Designing a nanobody against a CopC domain-containing protein

The surface this binder covers is made of strands and a neighbouring loop, with charged side chains lying among threonines, a glutamine and a histidine. It belongs to a CopC domain-containing protein from an unclassified Bdellovibrio, and the sequence may represent just one domain.

Target: MKNGLLTVLLMFFTSHAFAHAHLQKSEPLKDAQVSKLPDKVVLTFSEDVELAMSKIEVRRQSDHTTLSTGPITHSNEQKNTMEVRITPDANGGSAKYEVQWKAVGTDSHPMKGSYIFTVVTEKK

Starting nanobody: QVQLQESGGGLVQAGGSLRLSCAASGNVNSILRMGWYRQAPGKEREFVAAINVFDTIDYADSVKGRFTISRDNAKNTVYLQMNSLKPEDTAVYYCASNGPRYWGQGTQVTVSS

Predicted complex (target, then binder):
């Protein structure tokens, strides 16, 4: 009888503790396809962020429009988050949106990044 | 409220250069993006170039390689360096902020052949 040893490969990801305040998740998710422009963007970071020094821009790529947004706040009072509400300017149809952000962690080091989400609307 | 004031327009020969300036005043801390649009006679206003608070720059394809946008944060001013000008660049050039949401009154650029 063959003794089958099931070898479980445990992969240890060694993470280096570099800068803080990196983006952990977003709403909409990076590369998400959604059926309409959301009423807000929410970013979640690996550490608490200082809102006063942080910035977010949401831009429609097809016509270079910067969407109007409200002030940056914490989402649900979670200090490791940034939220902006979006005021849609018109029905633009399907479009790609770029979210650019700068987050300043409590250690005063800024981090920045960007991601895309897509609005896919059905033509009436 | 944001107020935008353009300057630097004028008449120039084809192949020449001009530099436009746009100074912002008012609630300048609300500005996320500043840029330039242009409108030729009988045409719709079209995008030219923009720069945002992250120093991300966009150009219309028709001006890439010829126009350069830059910003001086201390003066809340954006510049458009226009090189290798062509007669088809003749237009009123408008400074715009954010969306665009705020517009300047425009500056005429005329490129003669």
């Amino acid at each position: 009888m063959k003794n089958g040893l099931l070898t479980v490969l445990l992969m240890f990801f060694t993470s280096h503790a570099f800068a803080h305040a990196h983006l952990q998740k977003s709403e909409p998710l990076k590369d998400a396809q959604v059926s309409k422009l959301p009423d807000k963007v929410v970013l979640t970071f690996s550490e608490d962020v200082e809102l006063a020094m942080s910035k977010i821009e949401v831009r429609r790529q097809s016509d270079h429009t910067t969407l109007s947004t409200g002030p940056i706040t914490h989402s649900n009072e979670q200090k490791n988050t940034m939220e902006v509400r979006i005021t849609p300017d018109a029905n633009g149809g399907s479009a790609k949106y770029e979210v650019q952000w700068k987050a300043v962690g409590t250690d005063s080091h800024p981090m920045k990044g960007s991601y895309i989400f897509t609005v896919v609307t059905e033509k009436k | 409220q944001v107020q935008l004031q353009e300057s630097g327009g004028g008449l120039v020969q084809a192949g020449g250069s001009l530099r436009l300036s746009c100074a912002a005043s008012g609630n300048v801390n609300s500005i996320l993006r500043m840029g330039w649009y242009r409108q030729a006679p009988g045409k719709e206003r079209e995008f030219v170039a923009a720069i945002n608070v992250f120093d991300t720059i966009d150009y219309a394809d028709s001006v890439k390689g010829r126009f350069t946008i830059s910003r001086d944060n201390a003066k809340n001013t954006v510049y458009l360096q226009m090189n290798s000008l062509k007669p088809e660049d003749t237009a009123v050039y408008y400074c715009a902020s954010n969306g665009p949401r705020y517009w300047g009154q425009g500056t005429q650029v005329t490129v003669s052949s």

Numbering runs sequentially along each chain and follows no antibody scheme. Every structure here is computed, and every effect comes from comparing predicted interfaces, with nothing measured.

At the start, the binder's CDR2 lies across the strands, with F54 against target K55, I56, Q100, W101 and K102. Binder R33 in CDR1 and F47 in the framework meet target H64 in the loop. Each design makes replacements in the binder of the parent, meaning the best design so far.

Once L32F in CDR1 and V53I, D55G and D58E in CDR2 are made, the binder is predicted to grip the target more tightly. F32 rests against target E57 and T66, which leucine only grazed. I53 keeps valine's contact with target K55, and position 55 has no lasting contact before or after. E58 retains the salt bridge to target R59 and now hydrogen bonds to H64. Elsewhere, binder N98 gains a backbone hydrogen bond with target T66, while R33 stops leaning on target H64. No replacement can be credited alone, and all four pass into the new parent.

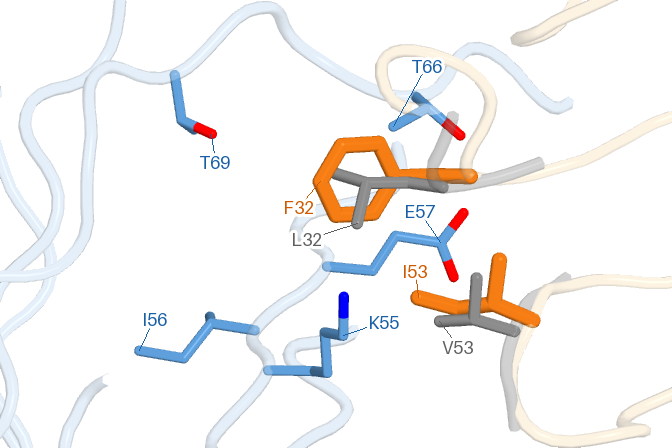
L32F and V53I beside target K55, E57 and T66, with old side chains gray, new ones orange and target residues blue. Only one of the repeated predictions is pictured each time, with dashes for its possible hydrogen bonds; only those that persist from model to model count as bonds in the text.

The E58D change is predicted to hurt binding badly. The parent's glutamate reaches both target R59 and H64, whereas the variant cannot be placed reliably. Aspartate bridged to R59 in the starting design, so its shorter reach may matter only alongside the other new residues. E58 stays.

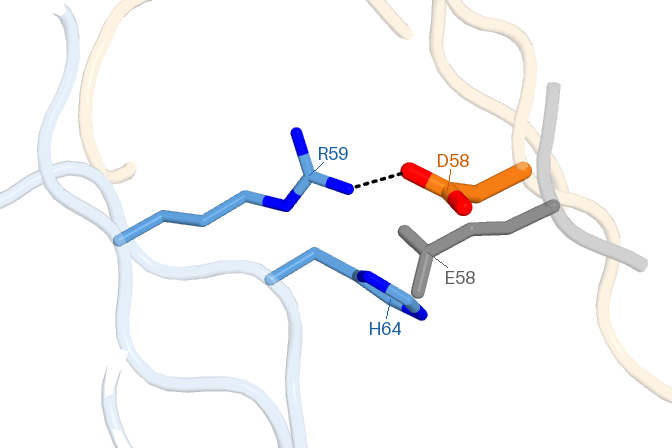
E58D with target R59 and H64.

Should R33Y, T56D, G99R and P100F be made, predicted recognition of the target deteriorates sharply. In the parent, R33 forms a salt bridge with target E57, T56 hydrogen bonds to target Q100, and the CDR3 pair G99 and P100 lies by target T65. The variant has no dependable placement, and the blame cannot be divided.

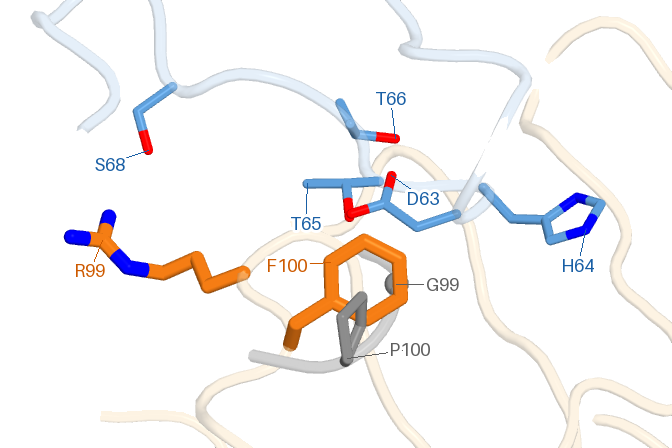
G99R and P100F overlaid on the parent's pose, near target H64, T65 and T66.

The R33K variant shows greatly reduced predicted binding, and its position on the target is uncertain. Lysine keeps the positive charge, so charge alone seems insufficient. Arginine's longer, flat-ended side chain may be better at pairing with target E57 while lying close to the like-charged R59.

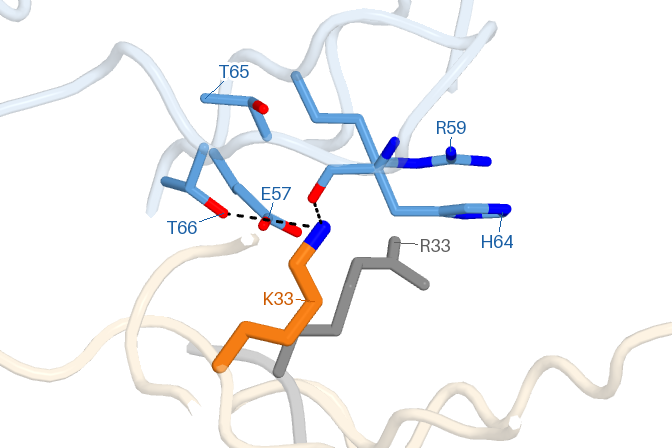
R33K with target E57, R59 and H64.

Once T56M is made in CDR2, the modelled grip is much looser than the parent's, with no convincing arrangement of the complex. Methionine is longer and lacks a hydroxyl, so it probably cannot replace threonine's hydrogen bond to target Q100.

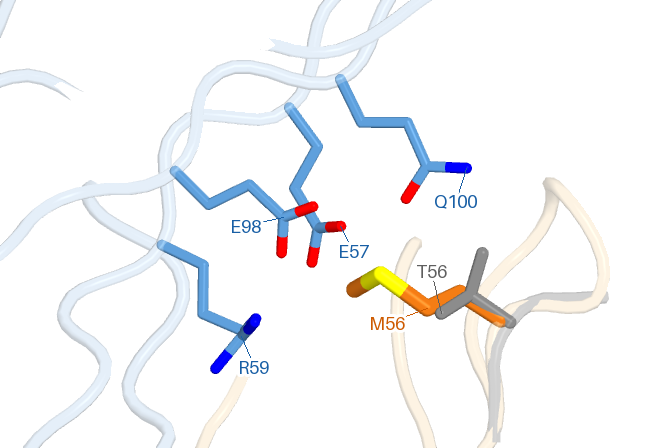
T56M overlaid on the parent's pose, near target E57, R59 and Q100.

The I53Q change is computed to harm binding greatly. Glutamine still touches target K55, but other links go: binder R33 to target E57, binder Y37 to the backbone of target D63, and binder N98 to the backbone of target T66. R33 instead hydrogen bonds to the target backbone at H64. A branched, nonpolar side chain at 53 may help seat the whole binder.

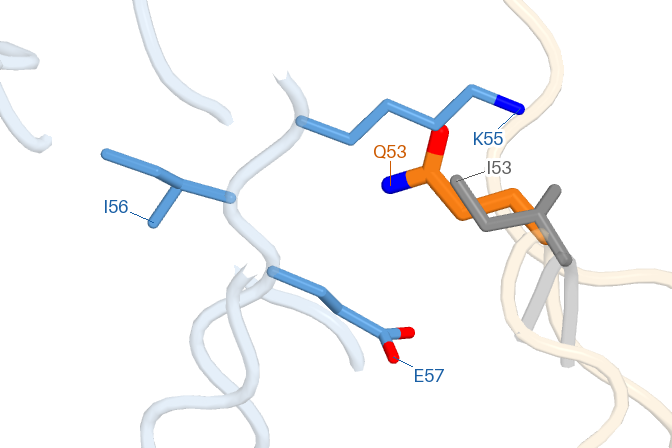
I53Q with target K55, I56 and E57.

Should G99V be made in CDR3, recognition is expected to fall steeply, and the complex is left unresolved. Glycine only brushes target H64 and T65. Valine may crowd that loop or forbid a backbone shape that glycine allows.

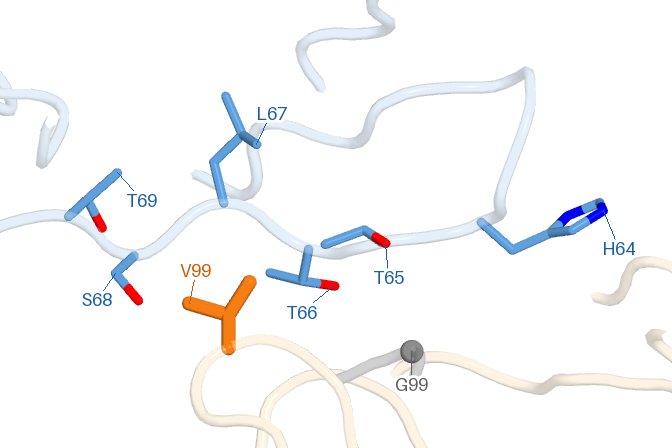
G99V overlaid on the parent's pose, near target H64, T65 and T66.

The variant with N52K, T56S, N98Q and G99T shows far weaker predicted binding. It alters CDR2's hydrogen bonds, from N52 to target E57 and Q100 and from T56 to Q100, along with the CDR3 stretch beside target T66. With no trustworthy structure, the responsible replacement is unknown.

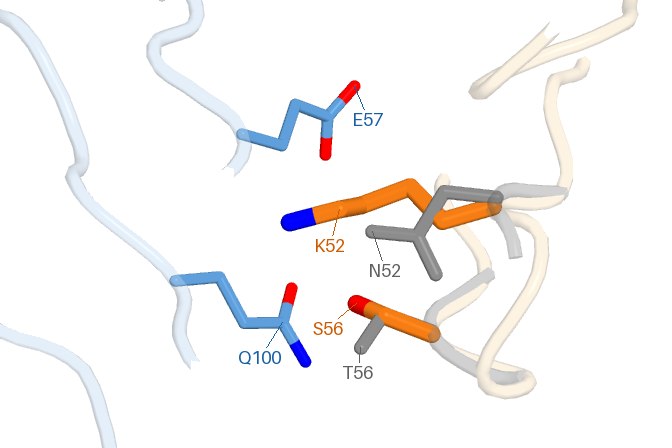
N52K and T56S overlaid on the parent's pose, near target E57 and Q100.

Once R33T, I53L, N98S and G99A are made, the predicted grip loosens greatly and the binder has no clear seat. Threonine cannot form arginine's salt bridge to target E57, a plausible cost, but the residues beside target K55 and T66 change too.

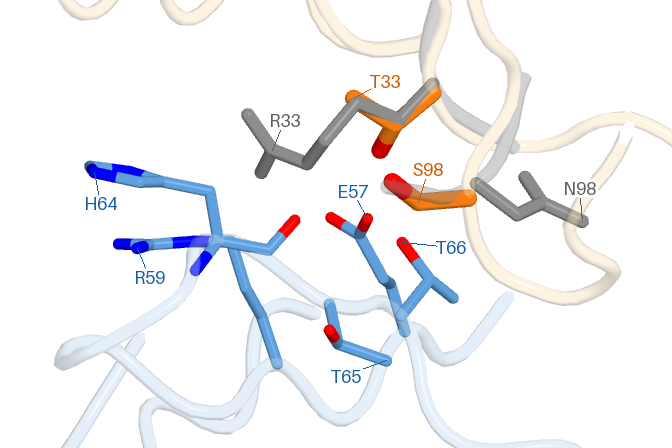
R33T and N98S overlaid on the parent's pose, near target E57, R59 and T66.

Together, F32I, R33F, G99Y and P100A are predicted to hurt binding severely. CDR1 gives up the ring that lies against target E57 and T66 and the charge that pairs with E57, while CDR3 acquires a bulky tyrosine. No reliable complex emerges to separate these effects.

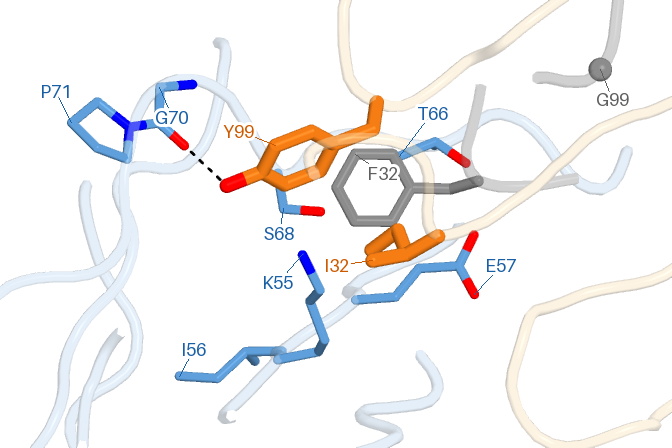
F32I and G99Y with target K55, E57, T66 and S68.

Should F32A, N52K, I53Q and F54W be made, modelled recognition drops heavily, leaving the binder's placement in doubt. I53Q is already costly alone. The others remove the ring at 32, swap out the amide that bonds to target E57 and Q100, and enlarge the ring beside target W101.

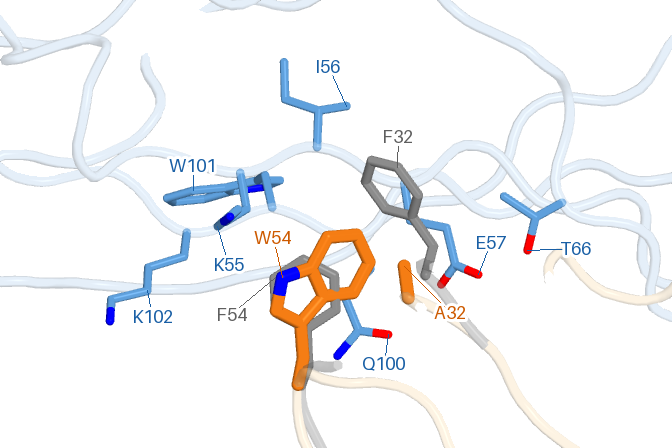
F54W and F32A overlaid on the parent's pose, near target K55, E57 and W101.

The variant carrying F32W, N52L, F54Y and G99R shows much poorer predicted binding and no settled orientation. Positions 32 and 54 remain aromatic but grow, leucine cannot make N52's side-chain hydrogen bonds, and arginine may crowd the target loop. Any of these could contribute.

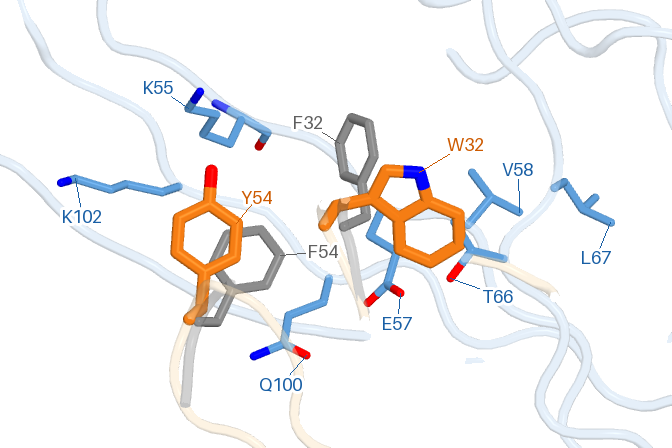
F54Y and F32W overlaid on the parent's pose, near target K55, E57 and Q100.

Once T56S is made, the binder is predicted to hold the target about as tightly as the parent does. Serine preserves the hydrogen bond to target Q100. Set beside methionine, this suggests that a small side chain with a hydroxyl is enough and that threonine's methyl adds little. The parent keeps T56.

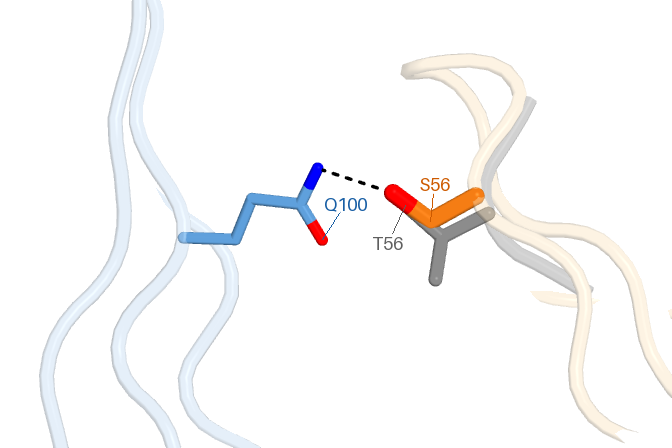
T56S with target Q100.

The R101T change in CDR3 is computed to be very damaging to binding, and the variant cannot be positioned with confidence. The parent's arginine merely skims target T65, T66 and L67, so its contacts do not explain the loss.

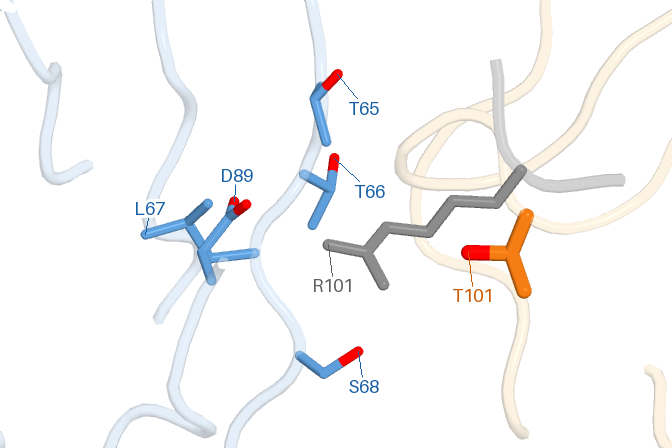
R101T overlaid on the parent's pose, near target T65, T66 and L67.

Should E58Q be made, predicted recognition improves. Glutamine gives up the salt bridge to target R59 and lies against H64 without the earlier hydrogen bond. It keeps glutamate's length, which seems to matter more here than charge. In this design, binder F32 also reaches target S68 and T69, and I53 makes a backbone hydrogen bond to target K55. It becomes the parent.

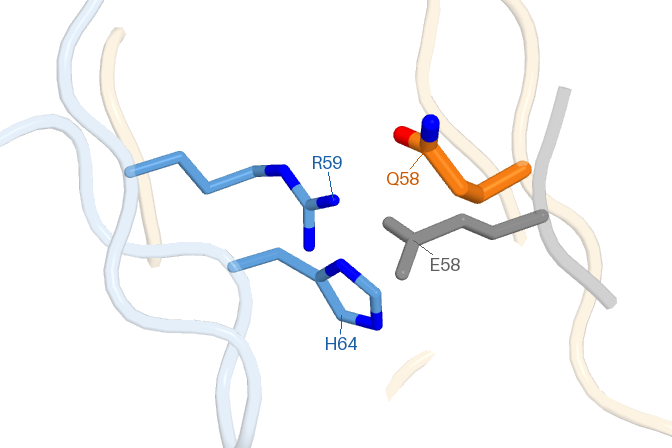
E58Q with target R59 and H64.

The I53Q variant of this parent shows greatly reduced predicted binding. Glutamine keeps both the contact and the backbone hydrogen bond with target K55. Again the losses are remote: binder R33 leaves target R59, P100 leaves target D63, and N98 loses its backbone bond with target T66. This supports the idea that isoleucine helps position the other loops.

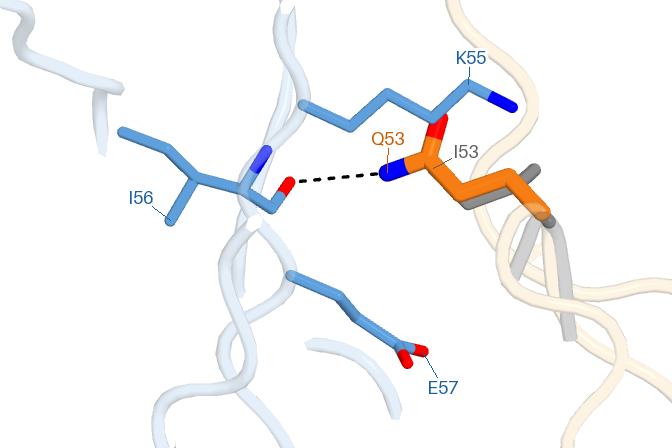
I53Q with target K55, I56 and E57, in the Q58 background.

Once N29D, F32L, Q58D and P100K are made, the modelled grip is far looser than the parent's. Position 29 in CDR1 stays out of regular contact, and D58 still touches target H64. L32 meets target E57 and T66 but misses S68 and T69. K100 gains a salt bridge to target D63 while losing proline's contact with T65. The lost surface may outweigh the new charge pair, though no replacement is isolated.

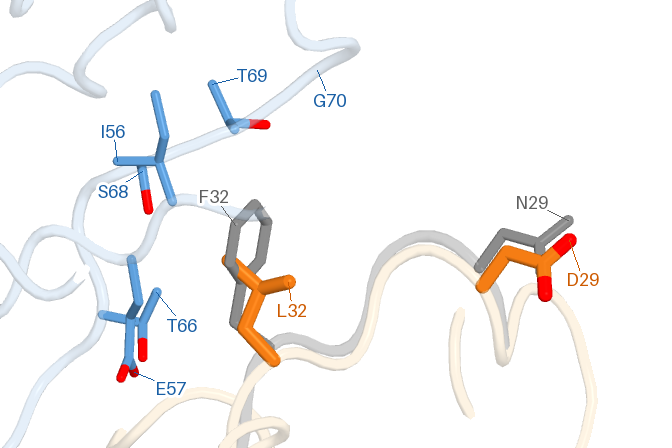
F32L and N29D with target E57, T66, S68 and T69.

The best design overall carries L32F, V53I, D55G and D58Q relative to the start. Its interface is confidently modelled, and its predicted binding is far better.

Final nanobody: QVQLQESGGGLVQAGGSLRLSCAASGNVNSIFRMGWYRQAPGKEREFVAAINIFGTIQYADSVKGRFTISRDNAKNTVYLQMNSLKPEDTAVYYCASNGPRYWGQGTQVTVSS

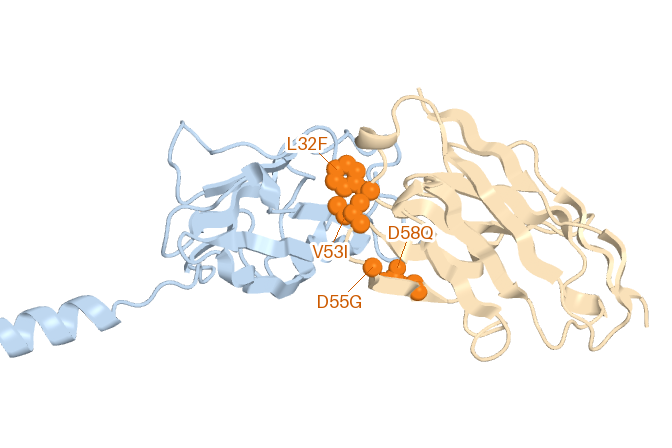
The final complex, with the target pale blue, the binder pale orange and side chains that differ from the start as orange spheres.

Against the target's strands, the predictions favor arginine at binder position 33 to pair with target E57, nonpolar isoleucine at 53 beside target K55, and a small hydroxyl side chain at 56 for target Q100. Binder N52 supplies hydrogen bonds, and F32 and F54 supply broad aromatic contact, although these three are never changed alone.

Along the target's loop, the predictions favor glutamine at binder position 58 against target H64, ahead of glutamate and well ahead of aspartate. They also favor keeping CDR3 intact, with N98 bonded to the backbone of target T66, glycine at 99, proline at 100 and arginine at 101. The binder's framework residues Y37 and F47 complete this side. The replacements to avoid are lysine at 33, glutamine at 53, methionine at 56, valine at 99 and threonine at 101. Neither a conserved charge nor an added salt bridge guarantees a better predicted fit on this surface.